# Minibinder variants against an HTH domain-containing addiction module

The target is an HTH domain-containing addiction module from Enterobacterales.

Target sequence: MAVKIAEYEEHNEQFYEFNKALEGMSTGVAALRVLMDQYNLKQTDLKNEIGSRSLVSQILSGKRSLTIDHIRSLSARFNVRCEVFI

Starting binder sequence: SNEEEQERILRELRQLAQQTQAAVKAGDRDAAVALTERFKEIYDKNEKNLNKRIRGMAKYLAILVLILMQQLQ

Predicted complex (target, then binder):
């Protein structure tokens, strides 16, 4: 994965959501939010790895946890080790 | 000012993350390890004293560095 550090912008929508949710955010949710920002993904773009937009929203807000199957799918899609989410 | 100092800290962390990415891309393990150690030193020293905006940006970069280092093998 080519990380976009030089294009990292303080005002992009996904960073704003990241910073807003900073308190209480689990490692898995933090990693997922960073990956979504890096790939410019919306919640509807994770149907194959997680499911409905509603389920993704619940995971990002901490109402539901990532399952092992979610983590395996995300790890495969983003070519990162599962430990990133734990 | 305190905010100016925090902006300088963030700029240094951003530079270190960029250098880490370059080292990982080049397969230079020794450089990547040294750069991430320097990143962690600065991050750990300053993290709890950063305002929320700067701390959020620093944490974002820390996660990126973690992701980069997992690709180094």
């Amino acid at each position: 994965m080519a990380v976009k550090i030089a294009e990292y912008e303080e005002h992009n929508e996904q960073f704003y959501e990241f910073n807003k949710a900073l308190e209480g955010m689990s490692t898995g949710v933090a990693a997922l939010r960073v990956l979504m920002d890096q790939y410019n993904l919306k919640q509807t773009d994770l149907k194959n790895e997680i499911g409905s937009r509603s389920l993704v929203s619940q995971i990002l807000s901490g109402k539901r946890s990532l399952t092992i199957d979610h983590i395996r799918s995300l790890s495969a899609r983003f070519n990162v080790r599962c430990e990133v989410f734990i | 000012s305190n905010e100016e100092e925090q902006e300088r800290i963030l700029r240094e962390l951003r530079q270190l993350a960029q250098q880490t990415q370059a080292a990982v891309k080049a397969g230079d393990r020794d450089a990547a390890v040294a750069l991430t150690e320097r990143f962690k030193e600065i991050y750990d020293k300053n993290e709890k004293n950063l305002n929320k905006r700067i701390r959020g940006m620093a944490k974002y970069l820390a996660i990126l560095v973690l992701i980069l280092m997992q690709q180094l093998q």

All structures and binding effects here are computed predictions, and none has been measured.

## 1. K52→A

Given K52→A, the model would expect weaker binding than for the starting design. Binder K52, on helix 3, only grazes target N19, as does the alanine. The binder nevertheless shifts, parting its Q18 from target I5 and its I67 from target V84. The local contact does not explain this movement. The starting design remains the parent.

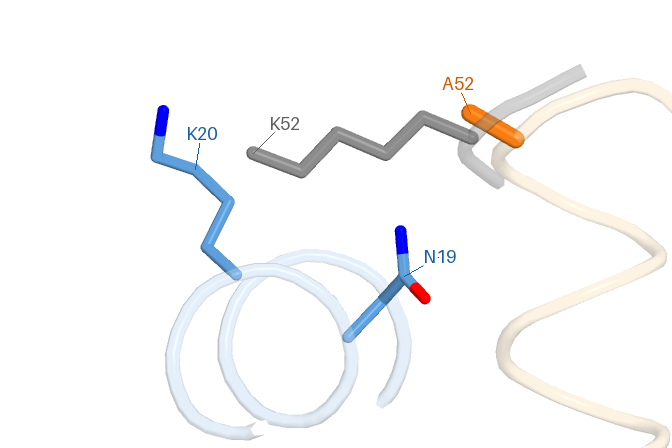
K52→A near target N19 and K20, with the old side chain gray, the new one orange and target residues blue. Throughout, dashed lines are the polar contacts of just the one model drawn; the discussion ignores those that don't recur across predictions.

## 2. G56→Q

The G56→Q change seems to hurt predicted binding. The helix 3 glycine lies just within reach of target F18, N19 and L22. Glutamine instead meets target M25 in a shifted pose, where binder Q18 leaves target I5 and binder M57 leaves target F15. There may be too little room here for a long side chain, and glycine stays.

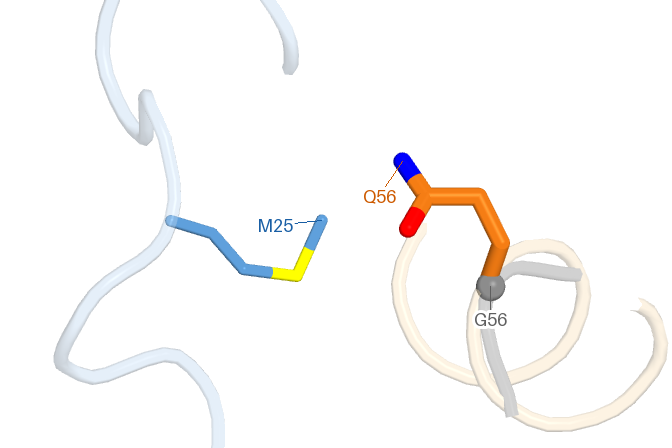
G56→Q beside target M25, with the old binder laid onto the new pose.

## 3. E3→L/K59→T

The modelled interface after E3→L/K59→T is plausibly more stable. Binder position 3, on helix 1, has no lasting target contact with either residue. On helix 3, threonine rests against target F18 and L22, as lysine did. A compact, uncharged side chain may suit that nonpolar patch better, although the two substitutions are not tested separately. This variant becomes the parent.

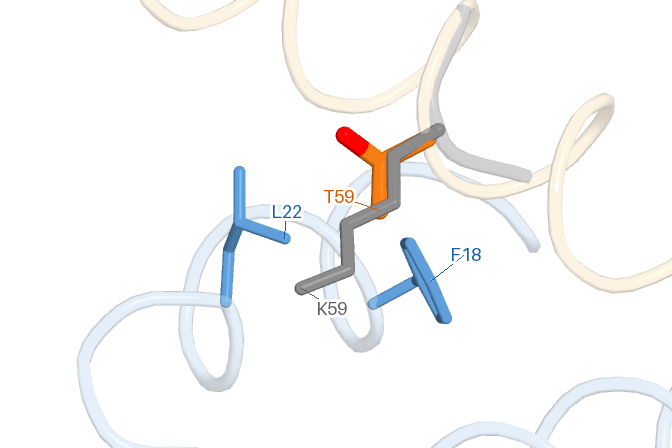
K59→T beside target F18 and L22.

## 4. R53→L/Y60→H/I67→F/Q70→H

Taken together, R53→L/Y60→H/I67→F/Q70→H appear to strongly disfavor predicted binding. All four lie on helix 3. In the parent, Y60 sits against target F18, V34 and D37 and hydrogen-bonds to D37 and Q38. Binder I67 covers target V34, L35 and V84, binder Q70 meets target R81 and V84, and binder R53 brushes target N19.

The variant cannot be placed reliably, so its contacts are unknown and no single substitution can be blamed. The parent is kept.

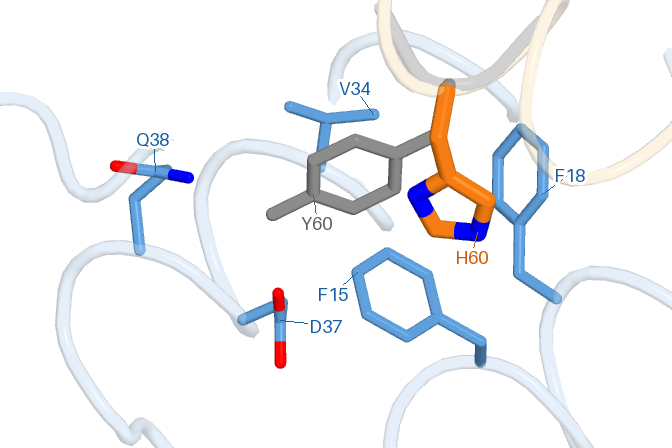
Y60→H laid onto the parent's pose, among target F15, F18, V34, D37 and Q38.

## 5. Y60→S/L61→F

Given Y60→S/L61→F, the model would expect greatly diminished binding, and it finds no dependable pose. Serine retains a hydroxyl but is probably too short to reach target D37 and Q38, and it has no ring to cover target F18 and V34. Phenylalanine adds bulk where binder L61 only skimmed target I5. Either could contribute, and neither is kept.

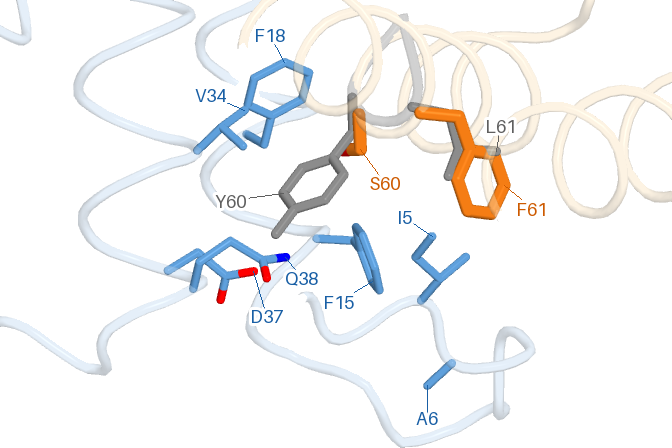
Y60→S/L61→F laid onto the parent's pose, near target I5, F18, V34, D37 and Q38.

## 6. Q70→S

The Q70→S change seems to help predicted binding. Near the end of helix 3, glutamine leaned on target R81 and V84. Serine sits against target V80 and hydrogen-bonds to the backbone of R81. Next door, binder Q71 gains a hydrogen bond to target Y39, while binder I67 loses target V84. The shorter side chain may let the helix settle against this target loop, with the new hydrogen bonds outweighing the lost packing. This variant becomes the parent.

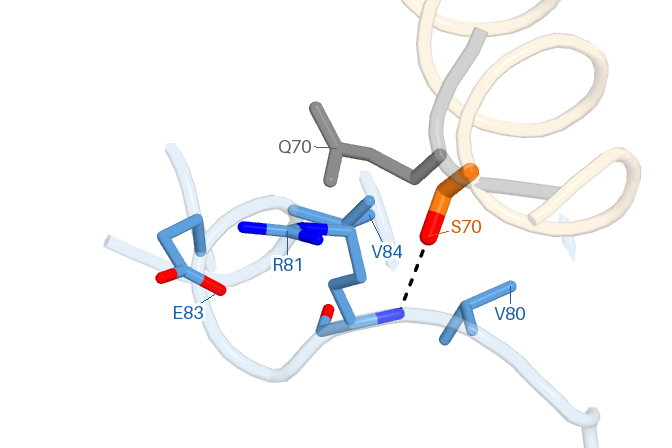
Q70→S beside target V80, R81, E83 and V84.

## 7. T59→S/Y60→W/L64→Y/L68→P

The modelled interface after T59→S/Y60→W/L64→Y/L68→P is plausibly far less stable, with no trustworthy placement of the binder. In the parent, T59 contacts target L22, L64 nestles among target V3, I5, V34 and Q38, and L68 grazes target M1 and V3. Tryptophan removes the hydroxyl of binder Y60, and proline tends to break helices, but their effects cannot be separated from the others. The parent stands.

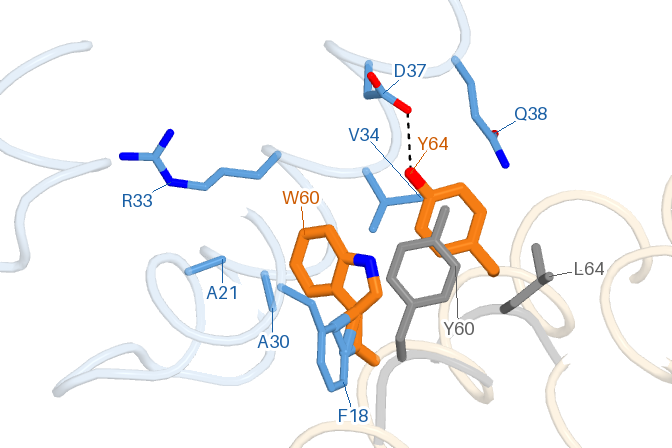
Y60→W and L64→Y with target F18, A30, V34, D37 and Q38.

## 8. M57→S

Taken on its own, M57→S appears to be about neutral for predicted binding. The helix 3 methionine lies against target Y8 and F15, whereas serine keeps only F15. The extra hydrophobic reach apparently adds little. The parent retains M57.

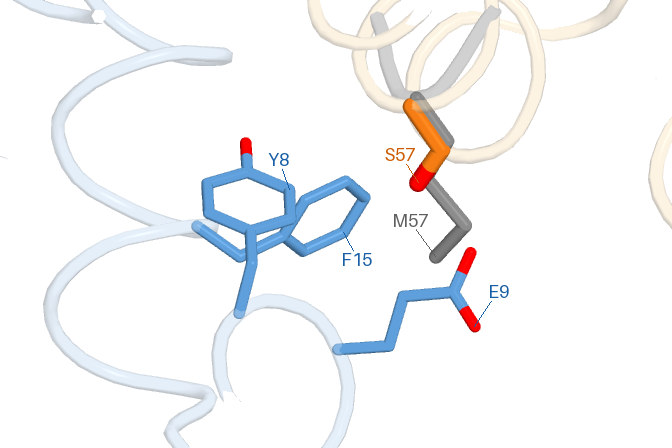
M57→S beside target Y8, E9 and F15.

## 9. L64→Y

Given L64→Y, the model would expect essentially unaltered binding. Tyrosine keeps leucine's contacts with target I5 and Q38, gives up V3 and V34, and reaches M1. Binder Q21 moves from target V3 to A2. The site seems able to house a large ring, so this substitution alone does not account for variant 7. The parent is unchanged.

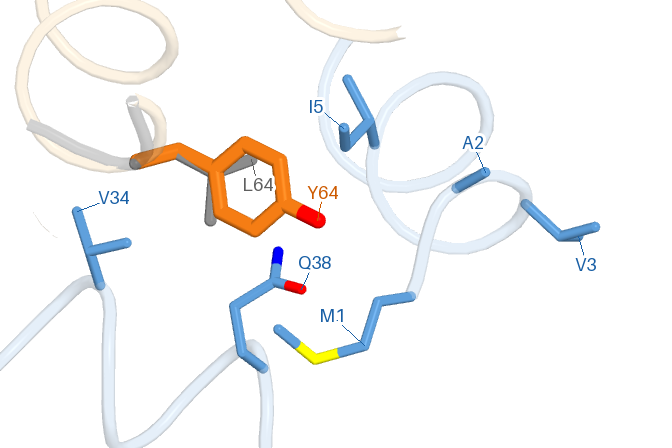
L64→Y among target M1, A2, V3, I5, V34 and Q38.

## 10. Q18→E

The Q18→E change seems to do next to nothing to predicted binding. Both helix 1 side chains rest on target I5. Their similar shapes probably preserve the contact, and the added charge brings no evident benefit. The parent keeps Q18.

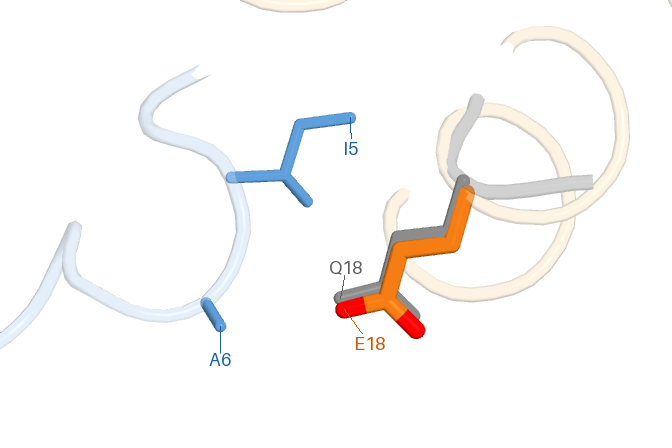
Q18→E beside target I5 and A6.

## 11. R14→S/L64→R

The modelled interface after R14→S/L64→R is plausibly about as stable as before. On helix 1, serine gives up arginine's packing against target I5 and its salt bridge with target E9. At binder position 64, arginine keeps only target Q38, and binder Q21 loses target V3. The contacts do not explain why these losses cost so little. The pair is not carried forward.

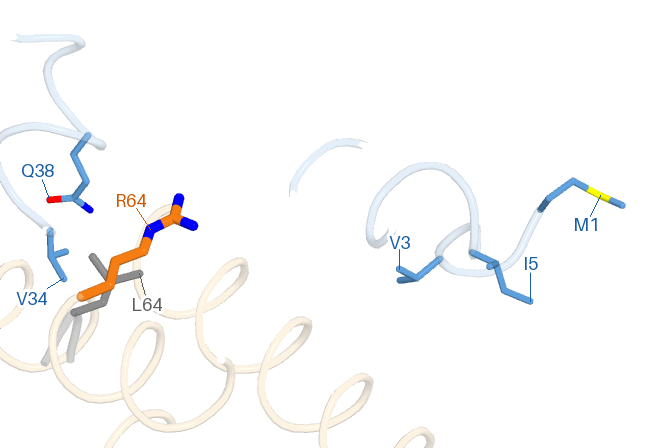
L64→R among target M1, V3, I5, V34 and Q38.

## 12. N2→S/Q21→R/T36→A/N51→S

Taken as a set, N2→S/Q21→R/T36→A/N51→S appears to favor predicted binding. On helix 1, Q21 lay against target V3, and the longer arginine instead hydrogen-bonds to target Q38. Binder positions 2 and 51, in loops, and 36, on helix 2, make no persistent target contact before or after. The new bond is the visible candidate for the gain, but the other three could act through the binder's fold. All four pass into the new parent.

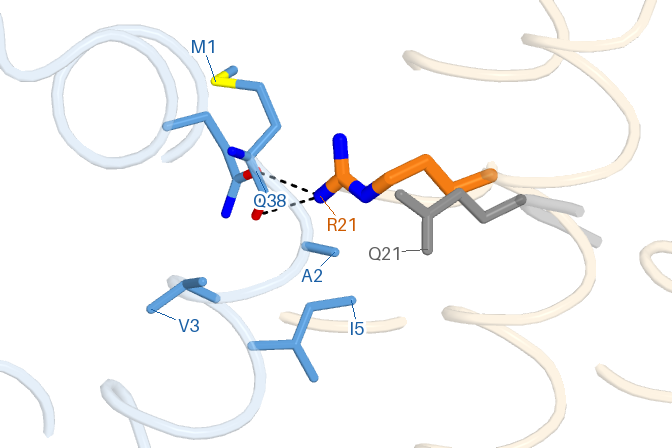
Q21→R near target M1, A2, V3, I5 and Q38.

## 13. L64→N

Given L64→N, the model would expect much weaker binding. Leucine in this parent touches target I5, V34 and Q38. Asparagine holds only I5, and binder R21 loses its hydrogen bond to target Q38. An earlier parent tolerated tyrosine here, and arginine alongside R14→S, so the need may be for length and hydrocarbon surface, which a short amide lacks. L64 stays.

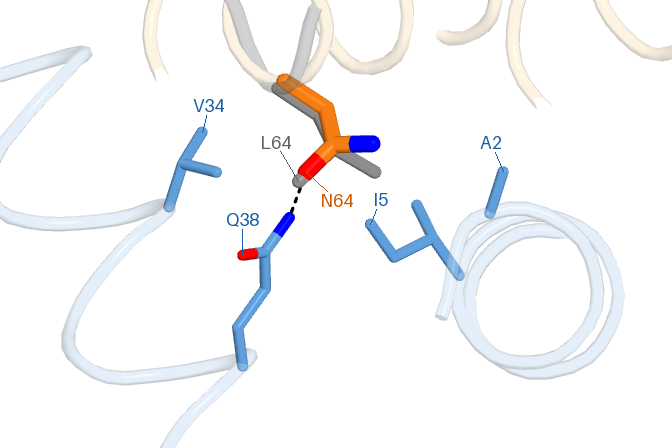
L64→N among target A2, I5, V34 and Q38.

## 14. L10→R/Q18→F/R53→L/Y60→L

The L10→R/Q18→F/R53→L/Y60→L combination seems to hurt predicted binding severely. Binder position 10 remains out of contact, position 18 leaves target I5, and position 53 loses its faint touch on target F15 and N19. Leucine at 60 cannot form tyrosine's side-chain hydrogen bonds and merely brushes target V34.

The binder shifts, separating its R21, L64 and Q71 from target Q38, I5 and Y39, respectively. Removing the tyrosine is a likely contributor, though it is not isolated. The parent is kept.

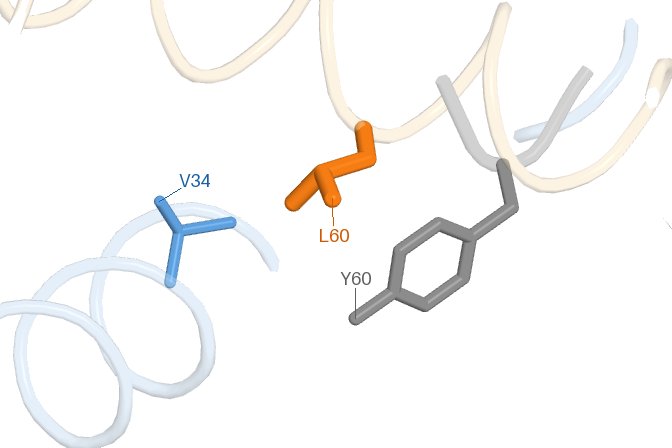
Y60→L near target V34, with the old binder laid onto the new pose.

## 15. R14→M/Y60→N

The modelled interface after R14→M/Y60→N is plausibly much less stable. Methionine loses arginine's hold on target I5 and E9, and asparagine at 60 scarcely reaches target V34. In the altered pose, binder K40 and V65 meet target F18 and binder M69 meets target F15. Meanwhile binder K52 loses a salt bridge with target E23, and binder M57 and T59 leave target F15 and L22. Since variant 11 tolerated losing R14, the tyrosine is the likelier cause. Neither substitution is kept.

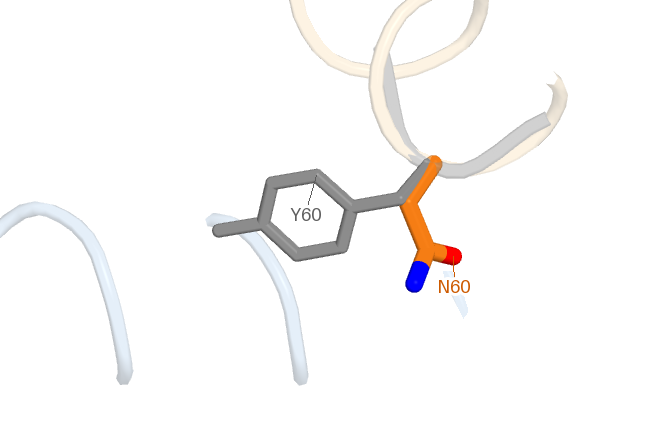
Y60→N with the old binder laid onto the new pose and no target residue near enough to draw.

## 16. T59→V/Y60→T

Taken as a pair, T59→V/Y60→T appears to weigh heavily against predicted binding. Valine preserves the contact with target L22, but threonine at 60 finds no steady partner. The binder moves, and its S70 and L72 form backbone-to-backbone hydrogen bonds with target R81 and N79. These apparently cannot offset the loss of the tyrosine's contacts and of those from binder R21, K52 and M57 to target Q38, E23 and F15. The parent stands.

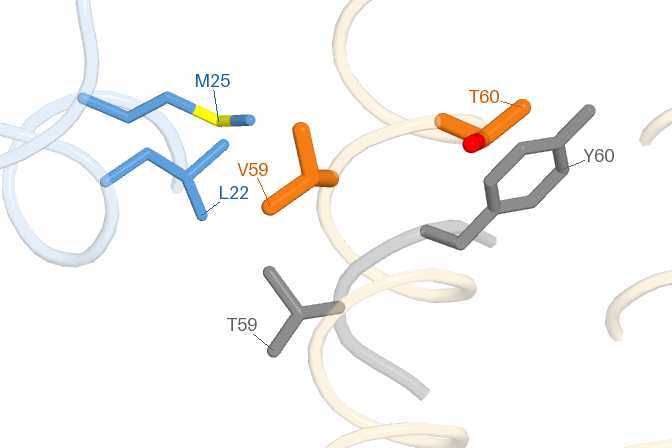
T59→V/Y60→T near target L22 and M25, with the old binder laid onto the new pose.

## 17. K52→H

Given K52→H, the model would expect sharply diminished binding. In this parent, lysine lies along target E23 and forms a salt bridge with it. Histidine, shorter and mostly uncharged, makes no stable contact. The pose changes: binder R21 trades target Q38 for F15 and a salt bridge with D37, and binder A17 also meets target F15. Binder Y60 and L64 lose target Y8 and I5.

Lysine may help set the binder's position, as alanine also shifted it in variant 1. That parent lacked the salt bridge, however, so the bridge is at most part of the reason. K52 stays.

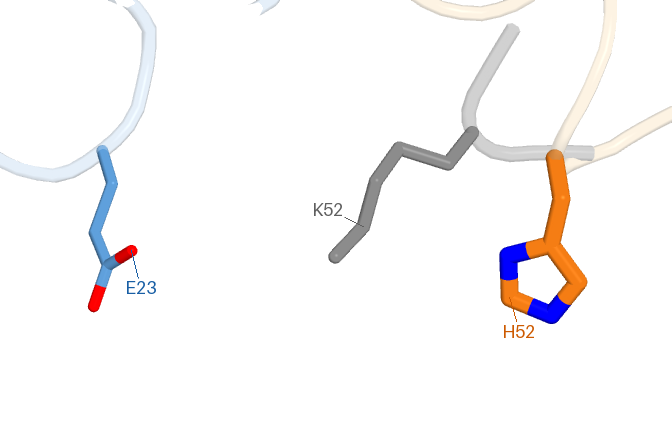
K52→H beside target E23.

## 18. R14→F/I67→A

The R14→F/I67→A change seems to hurt predicted binding badly, leaving no reliable pose. Phenylalanine cannot replace arginine's salt bridge with target E9, and alanine removes most of the side chain that covered target V34 and L35. Variant 11 makes the loss of binder I67 the stronger suspect, although a bulky ring at position 14 could do harm of its own. The parent is unchanged.

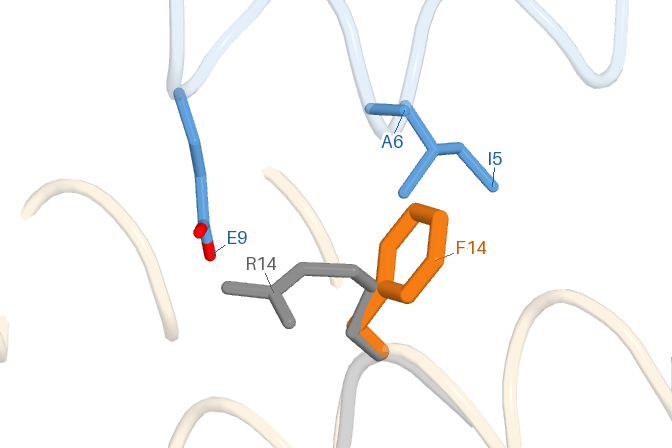
R14→F laid onto the parent's pose, near target I5, A6 and E9.

## 19. R21→Q/Q71→M

The modelled interface after R21→Q/Q71→M is plausibly less stable. Binder position 21 gives up its hydrogen bond to target Q38 and returns to target V3, which binder L64 also regains. Methionine at 71 keeps target V80 and adds M1, but loses glutamine's hydrogen bonds to target Y39 and the F78 backbone. The salt bridge from binder K52 to target E23 also disappears. Added packing seems a poor exchange for these polar links, though each substitution's share is unknown. Neither is kept.

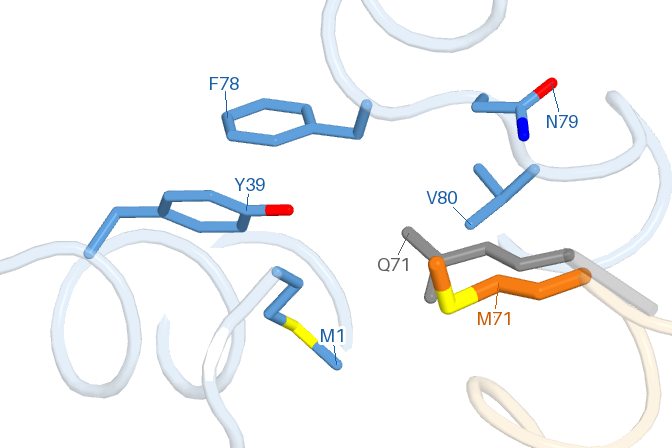
Q71→M among target M1, Y39, F78, N79 and V80.

## The final design and what the target favors

Variant 12 is the best overall and is predicted to bind far better than the start. It carries N2→S/E3→L/Q21→R/T36→A/N51→S/K59→T/Q70→S, and its interface is modelled with confidence.

Final binder sequence: SSLEEQERILRELRQLAQQTRAAVKAGDRDAAVALAERFKEIYDKNEKNLSKRIRGMATYLAILVLILMSQLQ

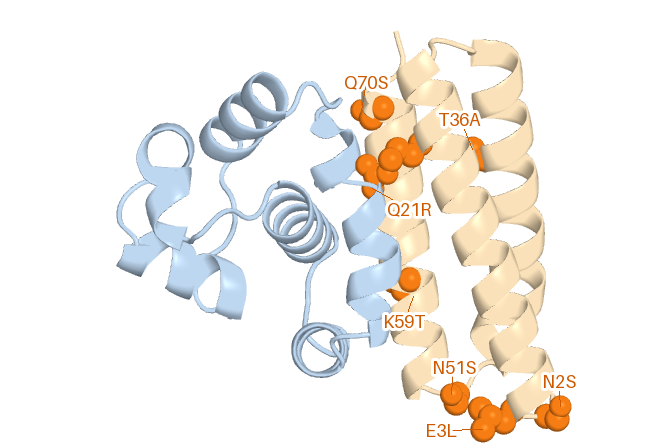
The final complex, with the target pale blue, the binder pale orange and side chains that differ from the start as orange spheres.

The predictions favor a binder whose helix 3 lays a hydrophobic strip across the target, with I63, L64 and I67 gathered around target V34. They favor tyrosine at binder position 60, where the ring meets target Y8, F18 and V34 and the hydroxyl can bond to target D37 and Q38. Every variant lacking it fares far worse, though always with other substitutions present. Position 64 appears to need a sizeable side chain with some hydrocarbon surface.

Around that strip, the predictions favor specific polar partners: lysine at 52 for target E23, a small serine at 70 for the target R81 backbone, and probably glutamine at 71 for target Y39 and F78. Threonine at 59, against target L22, and arginine at 21, reaching target Q38, belong to favorable combinations but are not tested alone. Binder positions 14, 18 and 57 show some tolerance for change.

The predictions argue against replacing binder Y60 or K52, putting a short polar residue at 64, or crowding position 56 with a long side chain. On the weaker evidence of combined substitutions, they also discourage shrinking binder I67 or placing proline in helix 3.